# Nanobody design against a Gemmata MpsC domain protein

The target is the Na+-translocating membrane potential-generating system MpsC domain-containing protein from Gemmata, possibly a single domain of it.

Target sequence: MDVFRFVKRAMKSNDPTRRYMLVTGDGTRAGDIEVIPPAHGTVRLDVVLRPVLSDAAREDALNTTRRFLDELAGGWGVQLDEESGASGLEEQPDGNFRVQIEYRAI

Starting nanobody, numbered sequentially along the chain: QVQLQESGGGLVQAGGSLRLSCAASGTTVSRYSMGWYRQAPGKEREFVATIRVNGRTRYADSVKGRFTISRDNAKNTVYLQMNSLKPEDTAVYYCAVIRFYPRFKTYWGQGTQVTVSS

Structure prediction before any mutation:
């Protein structure tokens, strides 16, 4: 099981999106995460994972990201429930894998 | 529990067409990305097509222009229209959905055999 860390990126002006770089325990950049805080009862998550990750590591990264998102949600005073919509895990032209998820916030 | 059941496979001559169906229960095809994958004997399962919640589609380069993914929300069913079939399309075809709550997990159907003869 890979260990992942989230390194917060600087906020952009007039943009509530929270951005994090996903890094493995050995310091390798594994991906990027964008989170839009609750709006209209949903939280949106956009994850891009680099091709260096094996299939199992991608699954671990996604599950670790969900746990991290639960912590963020607590700070916003909400609890995340089941996804209300999601893309598949889509291979991009550059070899990255992307998934977009909306969670119901309650 | 999520269940996916593929149908519509069979034997077809090269240049022919087939339409596969994936009937879903325990999940809603309009709320999650649905996909088709295939696996030829001795090979790894490979991506064929996806349809996103917003209706956008994506295809493997090997099938672009020949295959079309679609869905019928009222029937909770996803389709793969396969035209201009080639012997290289011979495989077991699987429908899939990826769920992210409580954990990331891919749900697969049992598969339907497609055989394209020359």

All structures and effects on binding described here are computed predictions, not measurements.

## 1. Mutant R99H, F100N, Y101Q

Together, these CDR3 replacements weaken the modelled interaction. In the starting binder, R99 forms a salt bridge with target E83, F100 lies against target E83, A86, V99, I101 and Y103, and Y101 against target R66, D81 and E82. The mutant has no reliable pose. Giving up a charge pair and both aromatic rings probably costs too much, though the effects cannot be separated.

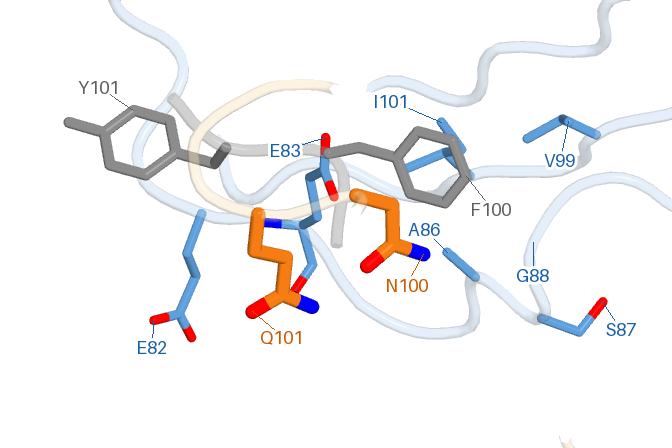
F100N and Y101Q near target E82, E83, A86 and I101, with old side chains in gray, new ones in orange and target residues in blue. In every panel, a dashed line is a polar contact in that particular model; the description keeps to bonds found in a majority of the models.

## 2. Mutant Y101L

Y101L alone is predicted to be damaging. The tyrosine rests on target R66, D81 and E82 while its backbone hydrogen-bonds to E83; with leucine, the binder cannot be placed with confidence. A flat ring may cover these side chains better than a branched aliphatic group.

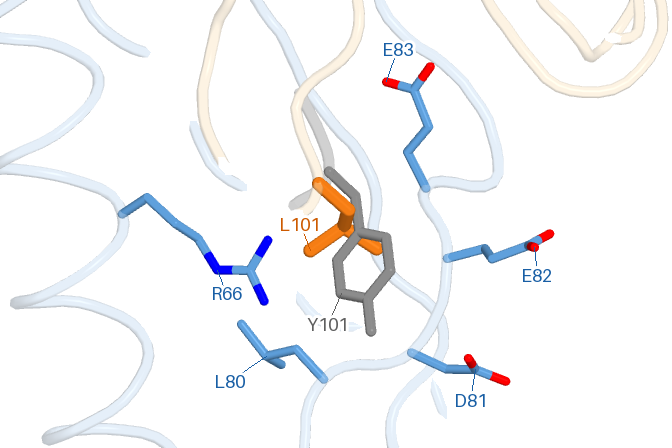
Y101L with target R66, D81, E82 and E83.

## 3. Mutant R58Y, F100L, F104Y

This combination gives a predicted loss. Binder R58, in CDR2, hydrogen-bonds to the backbone of target E91. In CDR3, F100 sits against target I101 and Y103, and F104 against helix residues E59 and L62. No dependable pose emerges, so this mutant cannot show which replacement is responsible.

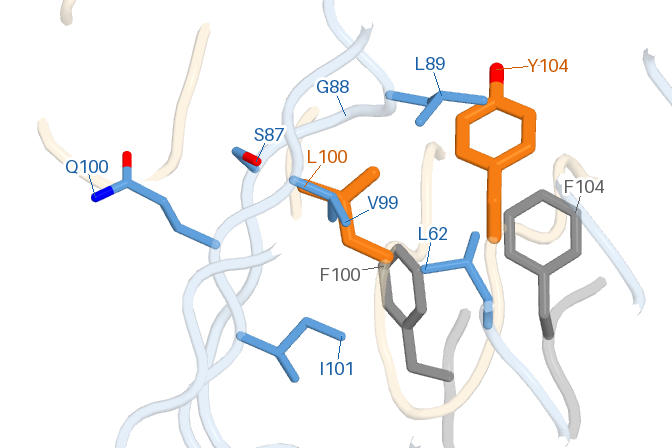
F100L and F104Y overlaid on the earlier pose, near target L62, L89, V99 and I101.

## 4. Mutant Y32S

With Y32S in CDR1, the modelled interaction gets weaker. The tyrosine leans on target loop residue E83, and the mutant's position on the target is uncertain. Serine is probably too short to supply the same packing.

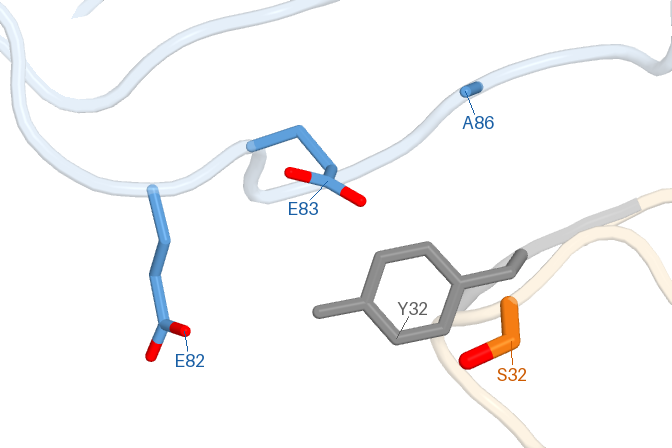
Y32S with target E82, E83 and A86.

## 5. Mutant I98F

I98F in CDR3 brings a predicted gain and becomes the best design so far. Like isoleucine, phenylalanine contacts target loop residues G88 and L89, and binder P102 now adds a backbone hydrogen bond to target R66. Glycine leaves the target's main chain exposed, and a broad ring may cover it well.

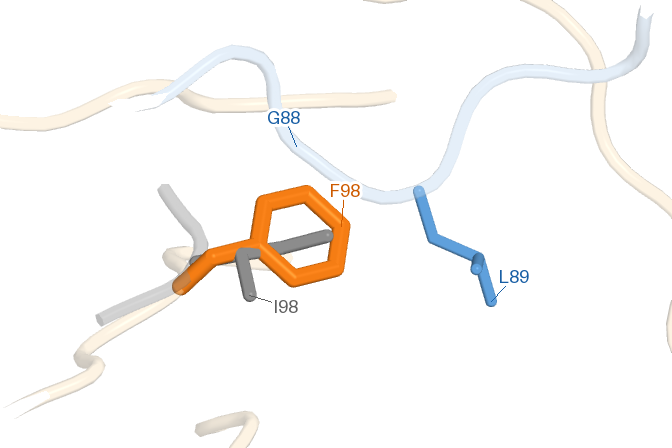
I98F with target G88 and L89.

## 6. Mutant Y101F

The modelled interaction gets stronger with Y101F, which is kept alongside F98. Both rings pack against target D81 and E82, and the backbone hydrogen bond to E83 remains. These unchanged contacts do not explain the gain, but the hydroxyl appears dispensable.

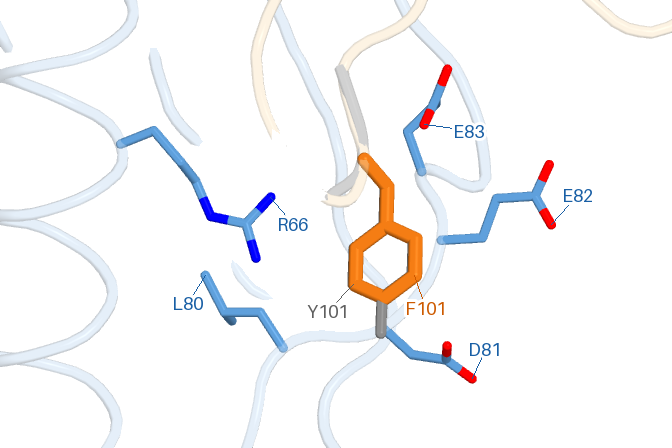
Y101F with target R66, D81, E82 and E83.

## 7. Mutant F100L

F100L causes a large predicted loss against the best design so far. Binder F100 makes backbone hydrogen bonds to target R66, E83 and Y103, and touches E83, A86, V99, I101 and Y103. Leucine leaves no convincing pose. Although it is also hydrophobic, its forked shape may disturb the backbone bonding. It could have contributed to the predicted loss in mutant 3.

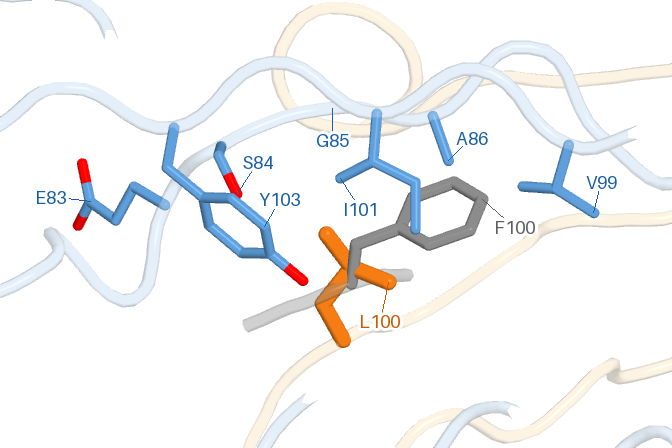
F100L with target E83, A86, V99, I101 and Y103.

## 8. Mutant R52H

Replacing CDR2 residue R52 with histidine is predicted to be damaging. Histidine still contacts target A86 and S87, but arginine's salt bridge to E90 and hydrogen bond to Q100 disappear. Being shorter and mostly neutral, it probably cannot serve those partners. A new salt bridge from binder R99 to target E82 does not make up the difference.

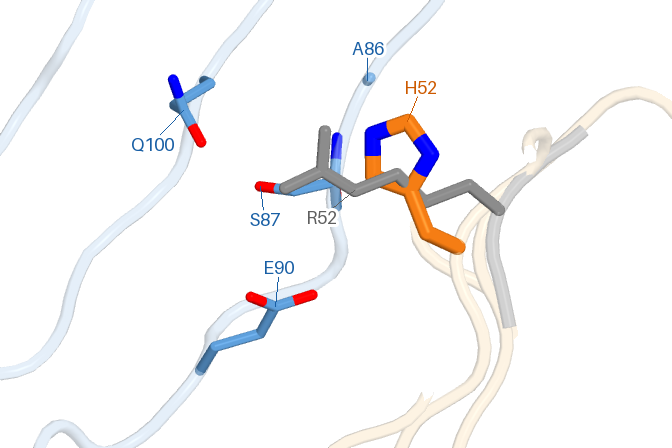
R52H with target A86, S87, E90 and Q100.

## 9. Mutant R58Y

On its own, R58Y is predicted to be advantageous, and it joins the best design so far. Tyrosine preserves the packing on target E90 and the hydrogen bond to the E91 backbone. The salt bridge to E90 goes, as does binder F100's backbone bond to target R66, so the contacts offer no clear reason for the gain. With binder R52 already pairing with E90, a rigid ring may be more useful here than another charge.

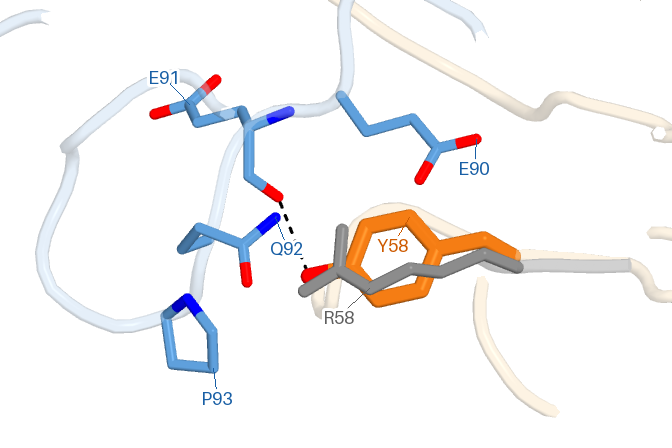
R58Y with target E90, E91, Q92 and P93.

## 10. Mutant K105P

The modelled interaction becomes much weaker with K105P in CDR3. The lysine only grazes target E59, yet the mutant lacks a trustworthy pose. So small a contact hardly explains this. Proline restricts the backbone and removes its amide hydrogen, which may distort the loop.

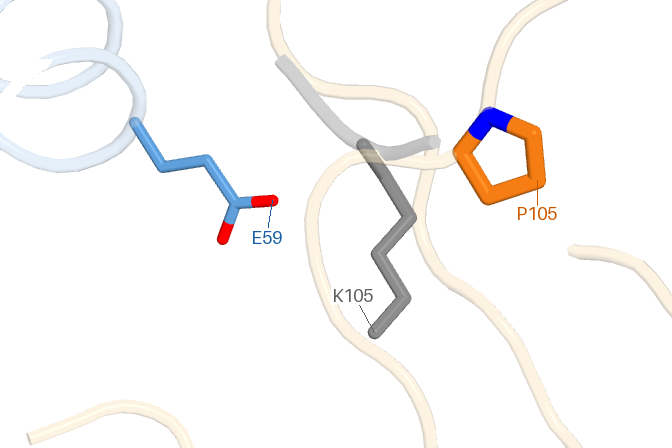
K105P with target E59.

## 11. Mutant V53S, F100A, R103W

These replacements yield a predicted gain, and all are carried forward. Binder W103 packs against target helix residues N63, R66 and R67, where arginine only brushed N63 and R66. Tryptophan can stack with arginines and adds no positive charge beside them. Binder A100 gives up contact with target A86 and V99 but keeps its backbone bonds to E83 and Y103. In CDR2, S53 lightly touches target G85, whereas valine had no consistent contact.

Elsewhere, binder S33 loses a hydrogen bond to the target A86 backbone, and binder E44 is no longer close to the like-charged target D55. The tryptophan is a plausible source of the gain, but no mutant isolates it.

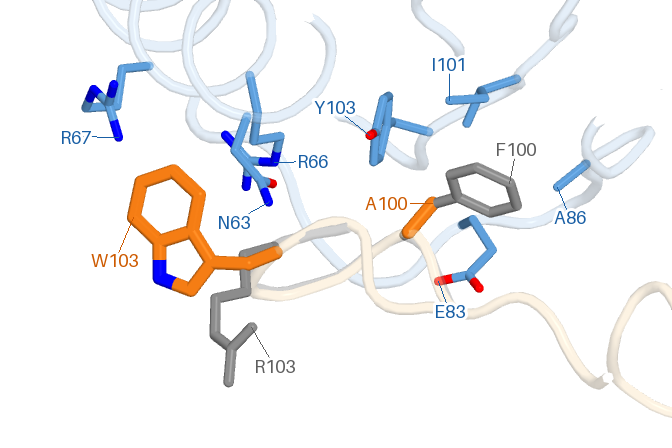
F100A and R103W with target N63, R66, R67, E83, I101 and Y103.

## 12. Mutant F101D

F101D is predicted to be severely damaging. The ring lies against target D81, E82 and Y103, and with aspartate the complex has no well-defined pose. The replacement removes the aromatic surface and probably sets a negative charge against the target's acidic strand.

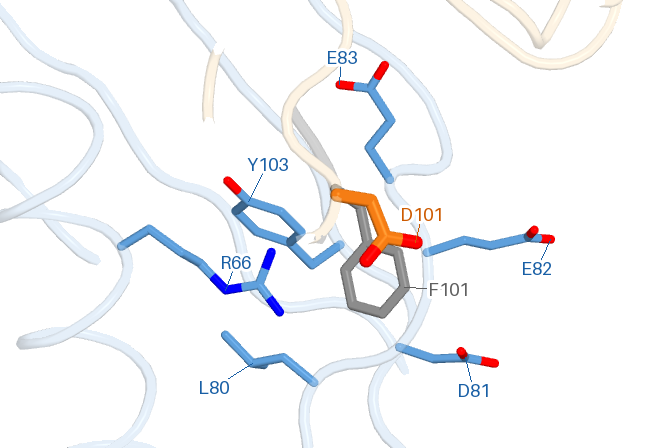
F101D with target D81, E82, E83 and Y103.

## 13. Mutant F98Y

Adding a hydroxyl through F98Y weakens the modelled interaction. Phenylalanine contacts both target G88 and L89, while tyrosine retains only G88. The polar tip may shift the ring away from the nonpolar leucine.

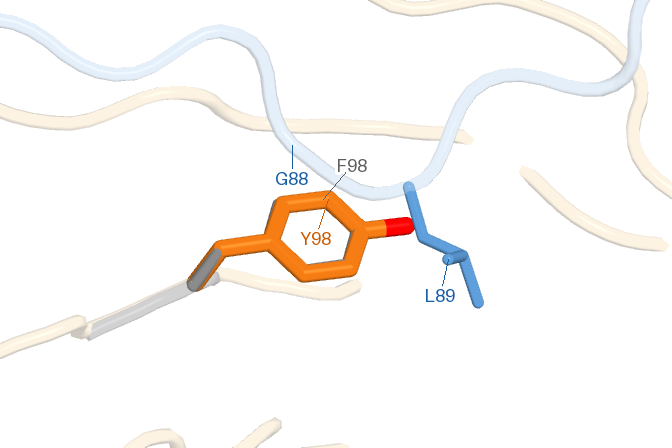
F98Y with target G88 and L89.

## 14. Mutant F98L

F98L is predicted to be tolerated, with essentially no change, and F98 stays in the best design so far. Leucine keeps the contact with target G88 and trades L89 for V99. Binder R99 gains salt bridges to target E82 and E83, while binder E44 comes close to target D55, a possible repulsion. These shifts may cancel out, and a ring does not seem essential here.

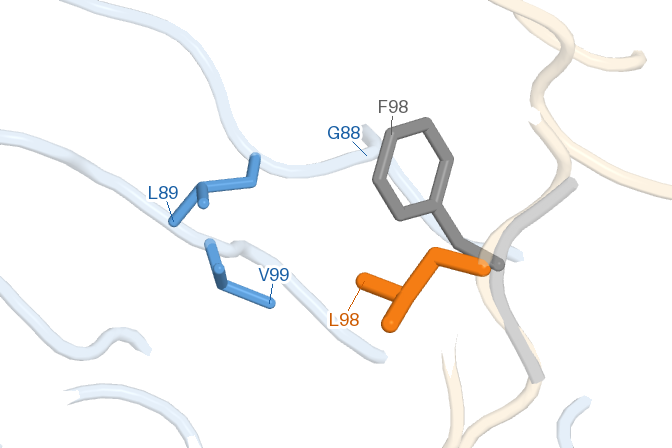
F98L with target G88, L89 and V99.

## 15. Mutant A100L

A large predicted loss follows from A100L. Alanine packs against target E83, I101 and Y103, with backbone hydrogen bonds to E83 and Y103. Leucine loses all of this and touches only A86. Since both alanine and phenylalanine support those bonds, the problem is probably leucine's branched shape more than its size.

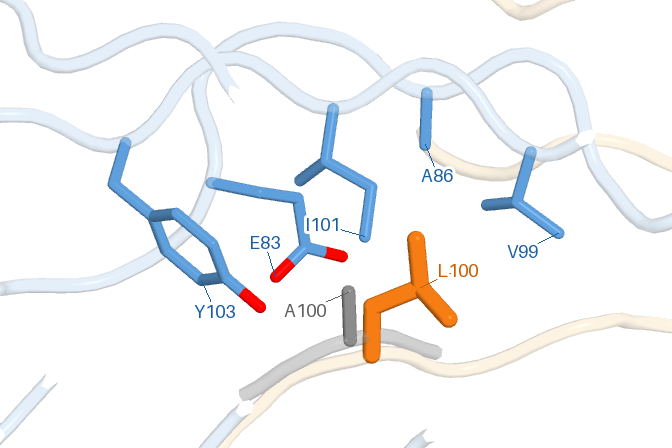
A100L with target E83, A86, I101 and Y103.

## 16. Mutant P102E

P102E in CDR3 makes the modelled interaction far weaker. Proline's backbone hydrogen-bonds to target R66, whereas glutamate makes only marginal contact despite its complementary charge. Binder F101 picks up a backbone bond to R66, but binder A100 stops packing on target E83 and Y103, and binder W103 on R66. Proline likely holds the loop in a shape that positions its neighbours.

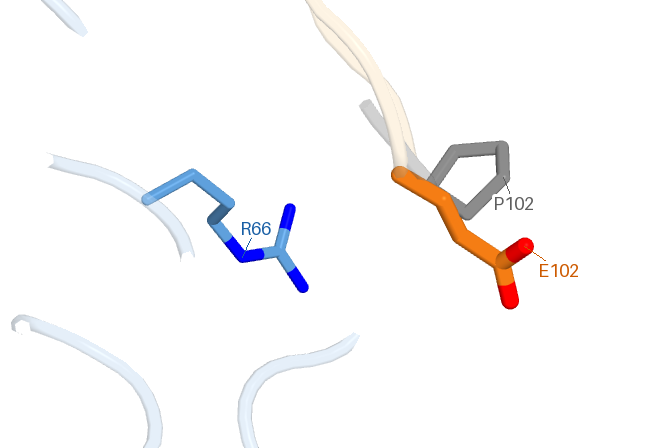
P102E with target R66.

## 17. Mutant T50D, P102G, F104I

The predicted loss from this set is large. Binder T50, in CDR2, touches and hydrogen-bonds to target E90, P102 bonds to target R66, and F104 lies against target L62 and N63. The mutant cannot be positioned reliably. Aspartate could repel E90, glycine could loosen the loop and isoleucine could cover the helix less well, but their shares are unknown.

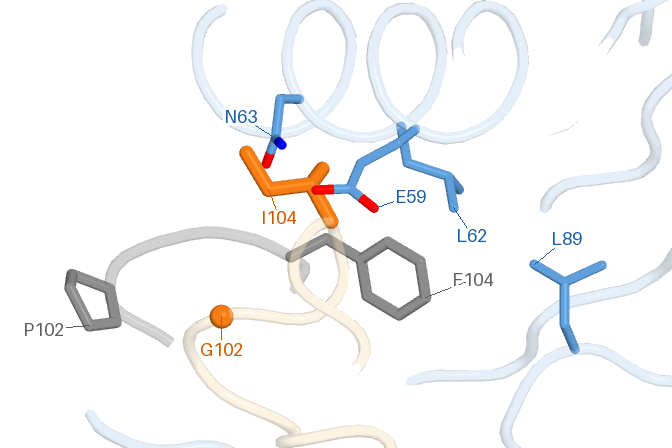
F104I and P102G overlaid on the earlier pose, near target E59, L62, N63 and L89.

## The resulting design

The best design overall is mutant 11, carrying V53S, R58Y, I98F, F100A, Y101F and R103W. Its modelled interaction is much stronger than that of the starting nanobody, and its interface is predicted with confidence.

Final sequence: QVQLQESGGGLVQAGGSLRLSCAASGTTVSRYSMGWYRQAPGKEREFVATIRSNGRTYYADSVKGRFTISRDNAKNTVYLQMNSLKPEDTAVYYCAVFRAFPWFKTYWGQGTQVTVSS

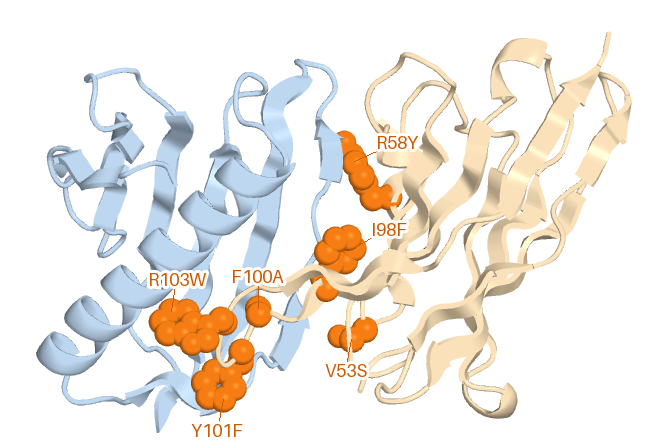
The whole final complex, with the target in pale blue, the binder in pale orange and side chains that differ from the start as orange spheres.

## What the target wants from a binder

The predictions favor a CDR3 that makes backbone hydrogen bonds to target E83, Y103, R66 and N63 and lays aromatic rings on the surrounding surface. Binder position 101 does best with phenylalanine against target D81 and E82. Position 100 accommodates phenylalanine or, in the final context, alanine, and proline at 102 appears to organize the loop. Binder W103 and F104 cover the target helix, although neither is tested alone. Position 98 suits a nonpolar phenylalanine or leucine beside target G88.

Around target E90 and E91, the predictions favor arginine at binder position 52 for its salt bridge and tyrosine at 58 for packing and hydrogen bonding. Binder T50 and framework residues Y37 and F47 also contact this stretch of the target, from L89 to E91. In CDR1, Y32 is favored against target E82 and E83, with S33 bonding to the target S87 backbone.

The binder replacements to avoid, on these predictions, are leucine at 100 or 101, acidic residues at 101 or 102, proline at 105, tyrosine at 98, histidine at 52 and serine at 32.